Scientist: What is the target?

Colleague: A protein containing a blue (type 1) copper domain, from a Thermoleophilaceae bacterium. The site lies across neighbouring strands and the loops beside them.

Scientist: The target sequence is: MRRLPPLALLAGILAGCGGGGDDEPGRTLSVEAGAPVPVSAKEYSFDPKTIIVASPGPVLFMLKNEGGLAHDLTVTKDGKELGGVAAFAGRGKTKGGAVELPPGEYEFVCSVGDHEQLGMKGKLRVR

The binder is a nanobody, numbered sequentially along its chain, and it starts as: QVQLQESGGGLVQAGGSLRLSCAASGRTDSFNAMGWFRKAPGKEREFVAAIILSGGDIYYADSVKGRFAFSRDNAKNTVYLQMNSLKPEDTAVYYCVATRLLLGTVPYEELYDYWGQGTQVTVSS

Predicted complex (target, then binder):
């Protein structure tokens, strides 16, 4: 049994020291509607990078700022901002926010400064 | 260690008034919000009112707006809920709640870390 998939051998991309990793798979988190969605933010990434909400209802984010800069979590679809967690600073602080989302595919981004362009984004599916 | 102690519940006739108090003790200096939820028999817990402590903004459930008034005494780490024009459907156990989370939204019980023991309010018809 192999310990690593063949794609792990692309570690030859080495210390690709670019800021956030657009190509990093990131962690996926699945939750029920109404359950808190813990998300960590730092320069310049979210963890998890993929969120699946298994049923309709309000999506409750608990955004922990683990970085030194202000961060937000803004849900978007087709270029429109739909809400989330408003920007805040303070390493180790957590801010809650909620947004009502119909079933569908969304992105979430940090809209502070250039953080989205630096790779601070993820995908959100509401089933 | 944090404690929230409610008082002021009781039995009252419809149309009457009660004032609930919640005294917070322990490590309360990092609270960002305090509020009230209630649990009626056979129903889920529901939001009643909350205050964001940094700005003093107060939020009410639609079912209590204009009838209930939230206030606080910062010097004593105490919040109050003045309940006027009480109806039988206000009958519930009322819980004082608090959180260290910064809140961009208030009405979700999952966002509150600390819960008091509850005080019974009974409104007879």
């Amino acid at each position: 049994m192999r310990r690593l998939p063949p794609l792990a051998l692309l570690a030859g991309i080495l210390a690709g020291c670019g800021g956030g990793g657009d190509d990093e798979p990131g962690r996926t988190l699945s939750v029920e509607a109404g359950a808190p969605v813990p998300v960590s933010a730092k320069e310049y990434s979210f963890d998890p990078k993929t969120i699946i909400v298994a049923s309709p209802g309000p999506v409750l984010f608990m955004l922990k700022n683990e970085g030194g800069l202000a961060h937000d979590l803004t849900v978007t679809k087709d270029g429109k901002e739909l809400g989330g967690v408003a920007a805040f600073a303070g390493r180790g602080k957590t801010k809650g926010g909620a947004v009502e989302l119909p079933p569908g595919e969304y992105e979430f981004v940090c809209s502070v400064g250039d953080h989205e362009q630096l790779g601070m984004k993820g995908k959100l599916r509401v089933r | 260690q944090v404690q929230l102690q409610e008082s002021g519940g009781g039995l009252v006739q419809a149309g009457g008034s009660l004032r609930l108090s919640c005294a917070a003790s322990g490590r309360t200096d990092s609270f960002n919000a305090m509020g009230w939820f209630r649990k009626a028999p056979g129903k889920e817990r529901e939001f009643v009112a909350a205050i964001i402590l940094s700005g003093g903004d107060i939020y009410y459930a639609d079912s209590v707006k204009g009838r209930f008034a939230f206030s606080r005494d910062n010097a004593k780490n105490t919040v109050y809920l003045q309940m006027n024009s009480l109806k039988p459907e206000d009958t519930a156990v009322y819980y004082c709640v608090a959180t260290r989370l910064l809140l961009g939204t208030v009405p979700y019980e999952e966002l509150y870390d600390y819960w008091g023991q509850g005080t019974q309010v009974t409104v007879s018809s």

How does it sit?

Colleague: It has no reliable placement, so no contacts can be assigned. Every structure and outcome here is a computer prediction, and real binding may differ. Each candidate is compared with the incumbent, the best design so far.

Scientist: Take N32E, in the binder's CDR1. True or false: it boosts predicted affinity.

Colleague: False, predicted affinity goes down. The candidate has no reliable placement either, so contacts can't explain why.

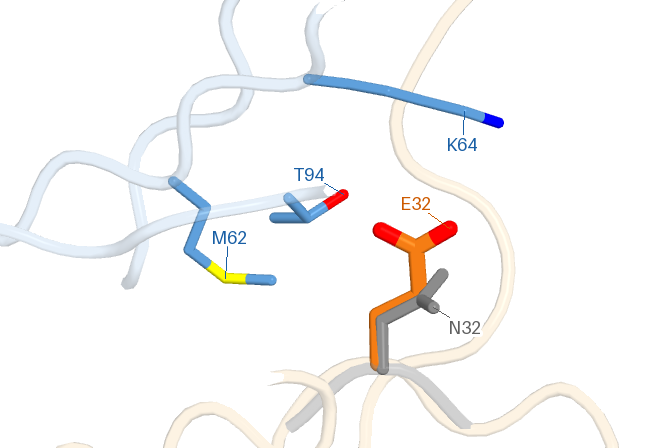
Overlay of N32E near target M62, K64 and T94, with the old side chain gray, the new one orange and target residues blue. Only one of the repeated predictions is pictured each time, with dashes for its possible hydrogen bonds; a bond that most other predictions lack is treated as absent in the text.

Scientist: Is L102S, in CDR3, expected to bind better or worse than the incumbent?

Colleague: Worse. Serine gives up most of leucine's hydrophobic surface, but with neither design settled, I can't tie that to a contact.

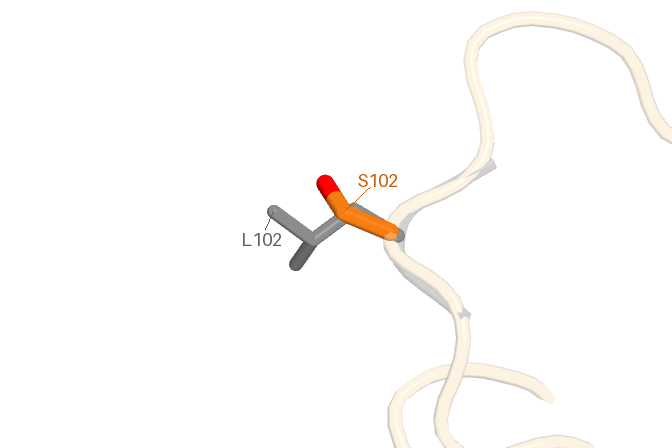
Overlay of L102S, with no target residue close enough to draw.

Scientist: Is modelled binding enhanced by L101P/Y108P/L111D, all in CDR3?

Colleague: No, diminished, and the pose stays uncertain. Prolines restrict the backbone and aspartate replaces a greasy side chain with a charge, but their effects can't be separated.

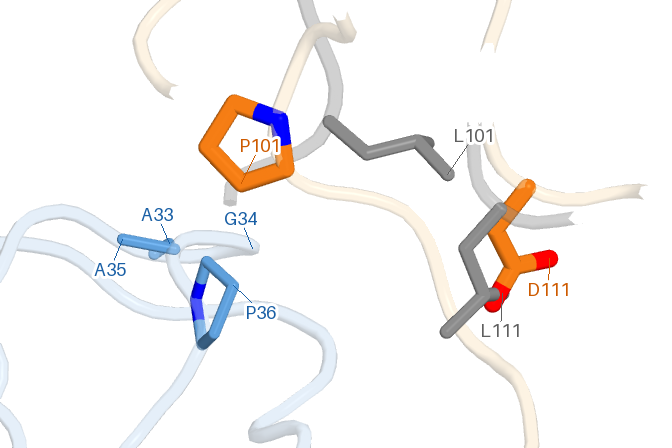
Overlay of L101P and L111D near target A33, G34, A35 and P36.

Scientist: Does L102E make the predicted hold tighter or looser?

Colleague: Looser, still without a dependable pose. Both polar replacements for this leucine fare worse, which weakly suggests a hydrophobic preference.

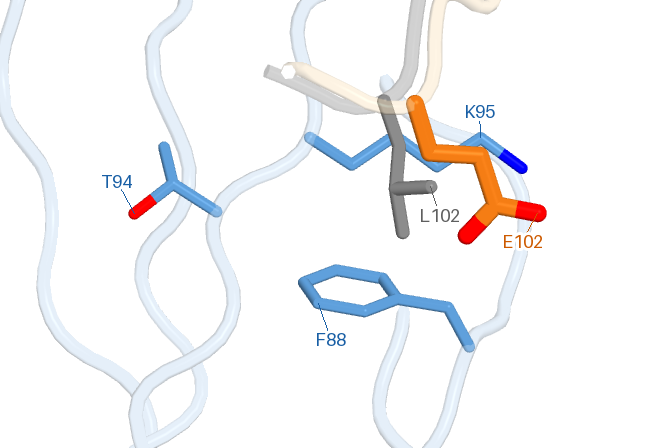
L102E near target F88, T94 and K95.

Scientist: Suppose we introduce L101I/Y108R/L111I. What happens to predicted binding?

Colleague: It weakens. Two leucines change shape and an aromatic ring gives way to a positive charge, with no defined interface to show which matters.

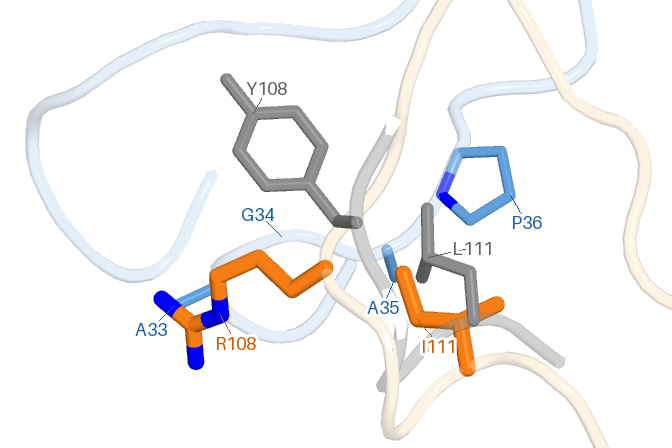
Overlay of Y108R and L111I near target A33, G34, A35 and P36.

Scientist: Is predicted binding lost with L102F/T105V/Y108N, again in CDR3?

Colleague: Yes, it declines. The binder remains unplaced, and no single mutation can take the blame.

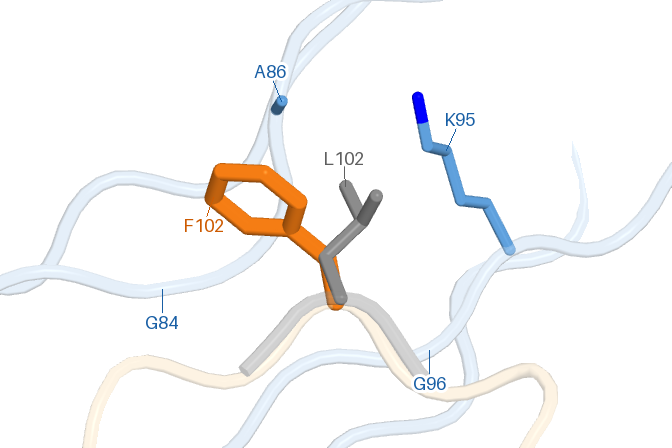
Overlay of L102F near target G84, A86, K95 and G96.

Scientist: True or false: Y108F on its own raises computed affinity.

Colleague: False, it falls. Only the tyrosine's hydroxyl is removed, but the pose is too uncertain to identify a partner for it.

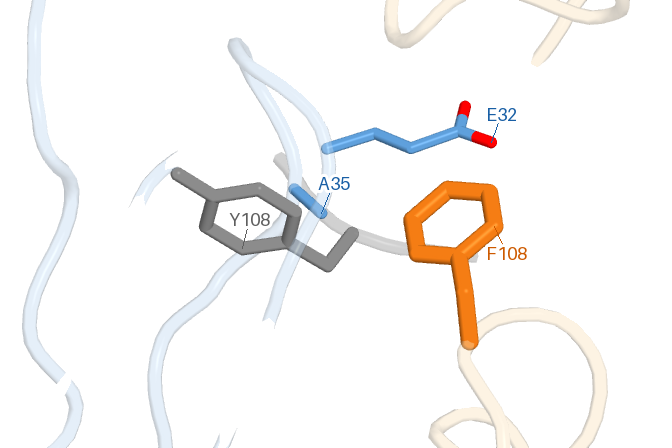
Overlay of Y108F near target E32 and A35.

Scientist: G104E gives a side chain to a CDR3 glycine with no assigned contacts. Better or worse in the prediction?

Colleague: Far better, and it becomes the incumbent. The binder now takes a defined position. E104 forms a salt bridge with target K95, hydrogen-bonds to the backbone of A86, and rests against V85, A86 and K95. Its own backbone pairs with that of target G96.

The likely reason is that the carboxylate finds both an opposite charge and a hydrogen-bond donor, anchoring the loop. Replacing a flexible glycine may also help order it.

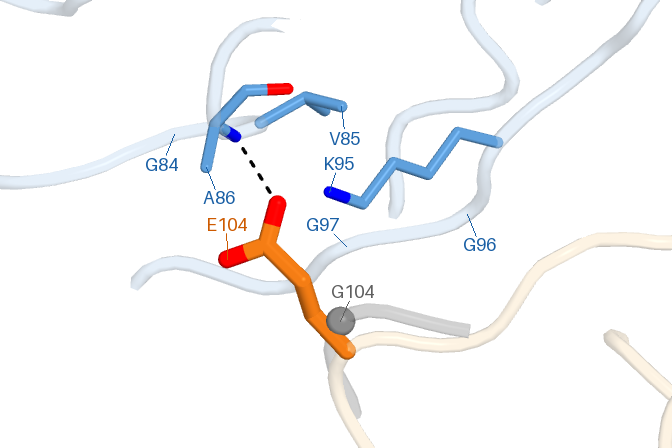
G104E with target V85, A86, K95 and G96.

Scientist: In that pose, binder L102 lies against target K95 and makes backbone hydrogen bonds with T94 and G96. Does L102I enhance predicted binding?

Colleague: Yes, and it carries forward. I102 keeps those contacts and also reaches target K93, while binder E104 now touches G97. Isoleucine branches close to the backbone and favors an extended conformation, which probably suits pairing with the target's strand. It can also lie along the hydrocarbon stems of the two lysines.

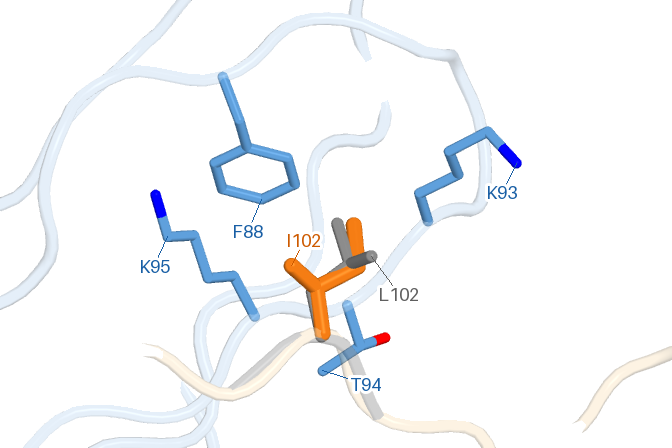
L102I with target F88, K93, T94 and K95.

Scientist: Binder Y108 sits against target P58, L60 and A98. With Y108V, is the modelled hold tighter or looser?

Colleague: Much looser, and the pose is no longer trustworthy. Valine is hydrophobic but presumably too short to cover the patch that the tyrosine ring spans.

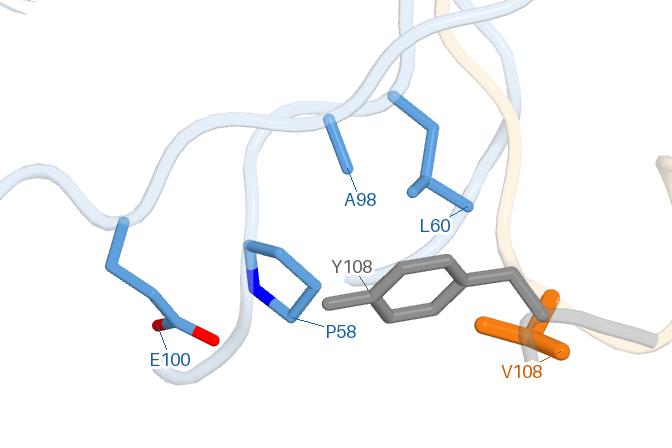
Overlay of Y108V near target P58, L60, A98 and E100.

Scientist: Binder L111 only grazes target M62 and G96. Suppose we make L111F. What is expected?

Colleague: Predicted binding improves, giving a new incumbent. F111 settles against target L60, M62, G96 and G97. The glycines have no side chains, so they probably leave a shallow floor that a flat ring covers better than leucine, with L60 and M62 as hydrophobic neighbours.

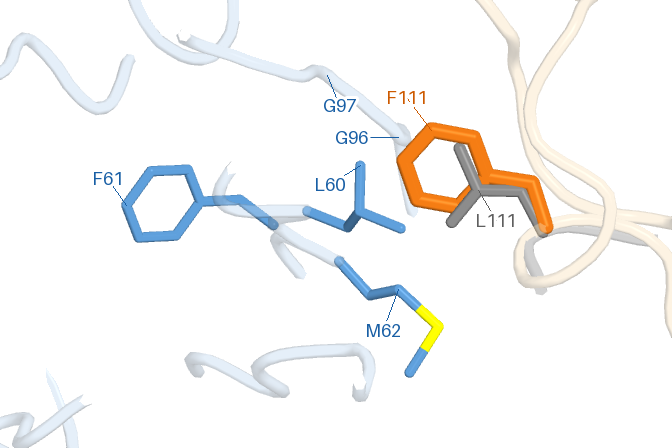
L111F with target L60, F61, M62, G96 and G97.

Scientist: Consider L101I/E104I/F111Y. Binder L101 touches target M62 and T94, E104 holds K95 and the A86 backbone, and F111 covers that glycine floor. Is predicted binding lost?

Colleague: Yes, it drops sharply, and the defined pose goes too. Isoleucine at 104 can make neither the salt bridge nor the side-chain hydrogen bond, so that is my main suspect. But tyrosine may also bring an unwelcome hydroxyl to 111, and this candidate isolates none of the three.

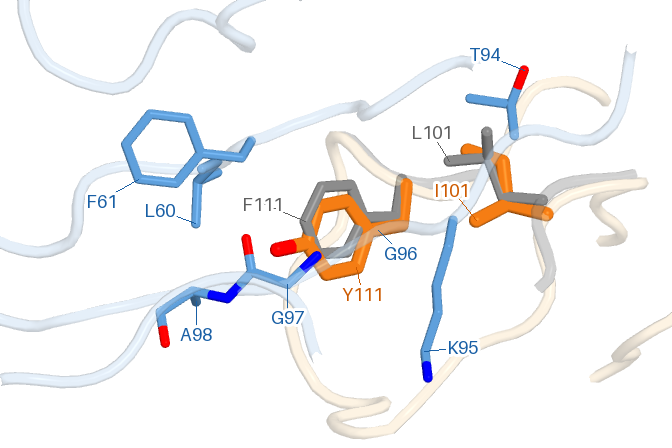
Overlay of F111Y and L101I near target L60, F61, T94, K95, G96 and G97.

Scientist: Now R100D/L101I/E110Q, all in CDR3. Binder R100 has no persistent contact, L101 touches target M62 and T94, and E110 lies against P36 and L60. True or false: predicted affinity rises.

Colleague: True, and all three mutations join the incumbent. I101 keeps its neighbours and adds target K95. Q110 keeps P36 and L60 and gains a hydrogen bond to the backbone of G34. Binder F111 now reaches target F61 too, while D100 makes no lasting contact.

Glutamine's amide can donate a hydrogen bond, which charged glutamate cannot, and being neutral may suit those nonpolar neighbours. Still, the credit belongs to the set. L101I appears in both this candidate and the previous one, so it is unlikely to explain that collapse alone.

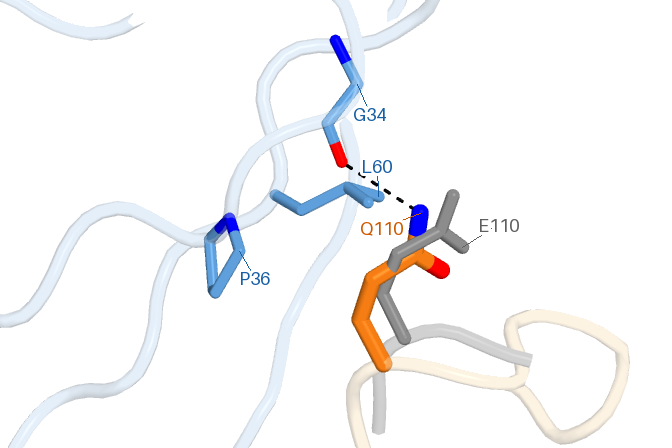
E110Q with target G34, P36 and L60.

Scientist: Binder I58, in CDR2, has no consistent contact with the target. Is I58T predicted to bind better or worse?

Colleague: Neither, about the same, so the incumbent keeps I58. Threonine doesn't engage the target either, which probably explains why the change in polarity matters little.

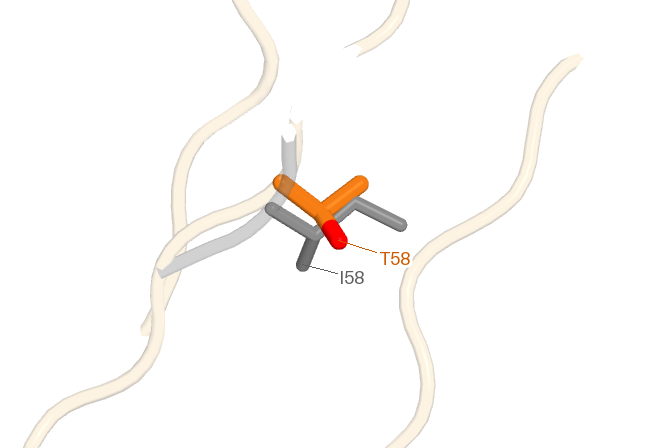
I58T, with no target residue close enough to draw.

Scientist: Binder F111 now contacts target L60, F61, M62, G96 and G97. Is modelled binding enhanced by F111R?

Colleague: No, greatly diminished, and the binder loses its reliable placement. Arginine probably brings a charge into a largely nonpolar patch with nothing to balance it.

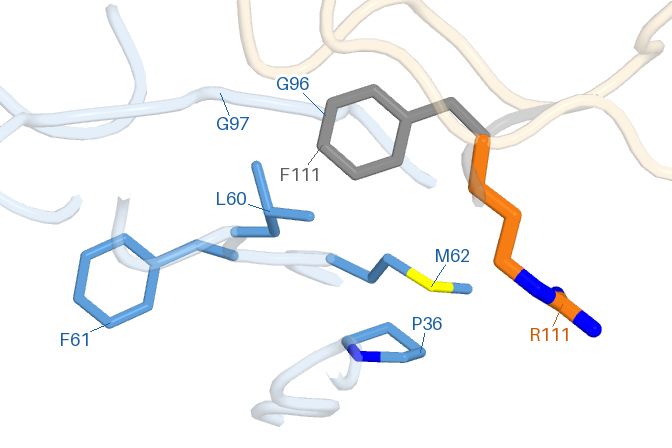
Overlay of F111R near target P36, L60, F61, M62, G96 and G97.

Scientist: F111I puts a different hydrophobic side chain against those same residues. Tighter or looser, as computed?

Colleague: Much looser. I111 keeps target L60 and M62 but loses F61, G96 and G97. Together with the weaker result for leucine, this suggests that the position needs the ring's breadth as well as its hydrophobicity.

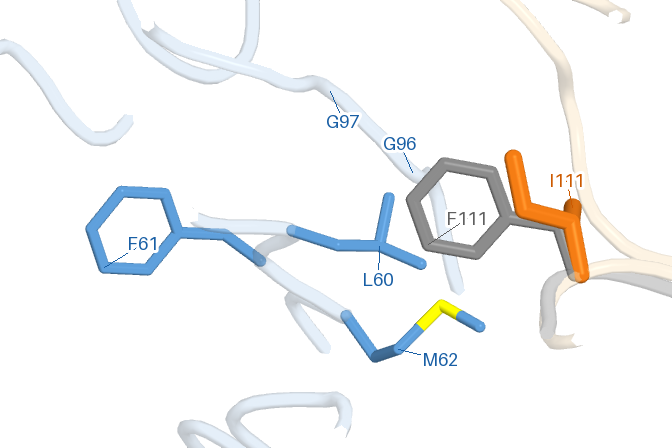
F111I with target L60, F61, M62, G96 and G97.

Scientist: Binder Y108 still covers target P58, L60 and A98. Suppose we introduce Y108D. What happens in the prediction?

Colleague: Binding is expected to weaken greatly. D108 just brushes L60 and loses the other two. A short, charged side chain is probably a poor cover for this nonpolar surface, and like valine it lacks tyrosine's reach.

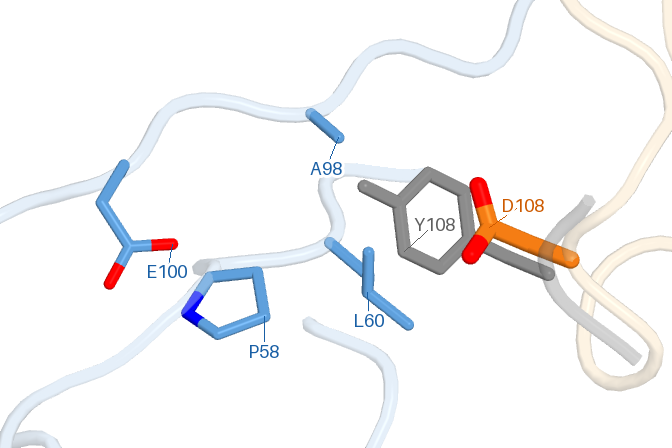
Y108D with target P58, L60, A98 and E100.

Scientist: Which design comes out best overall?

Colleague: The one carrying R100D/L101I/L102I/G104E/E110Q/L111F. It is predicted to bind far better than the start, with a confidently modelled interface.

Its sequence is: QVQLQESGGGLVQAGGSLRLSCAASGRTDSFNAMGWFRKAPGKEREFVAAIILSGGDIYYADSVKGRFAFSRDNAKNTVYLQMNSLKPEDTAVYYCVATDIILETVPYEQFYDYWGQGTQVTVSS

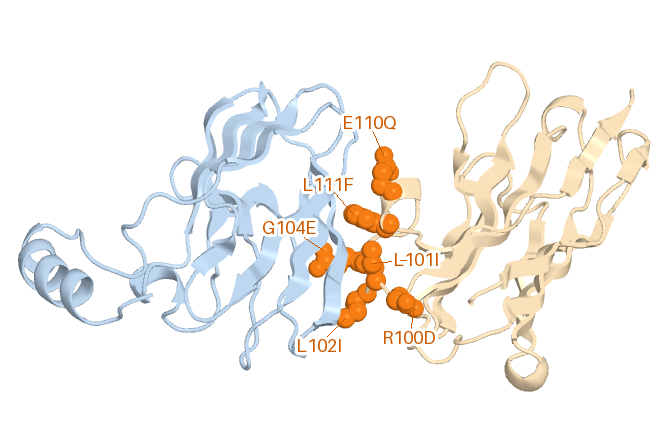
The whole final complex, with the target pale blue, the binder pale orange and side chains that differ from the start as orange spheres.

Scientist: So what does this target want from a binder?

Colleague: The predictions favor a CDR3 that pairs its backbone with the target strand at T94 and G96 and covers the nonpolar surface alongside. They favor glutamate at binder position 104, anchored to target K95 and the A86 backbone, and isoleucine at 102, along K93 and K95. They also favor two aromatic rings: tyrosine at 108 over target P58, L60 and A98, and phenylalanine at 111 over L60, F61, M62, G96 and G97. Isoleucine at 101 and glutamine at 110 complete the interface, though their support comes only from a combined change.

The predictions argue against small or charged side chains at 108, against aliphatic or charged ones at 111 and, more tentatively, against polar ones at 102 or giving up the carboxylate at 104.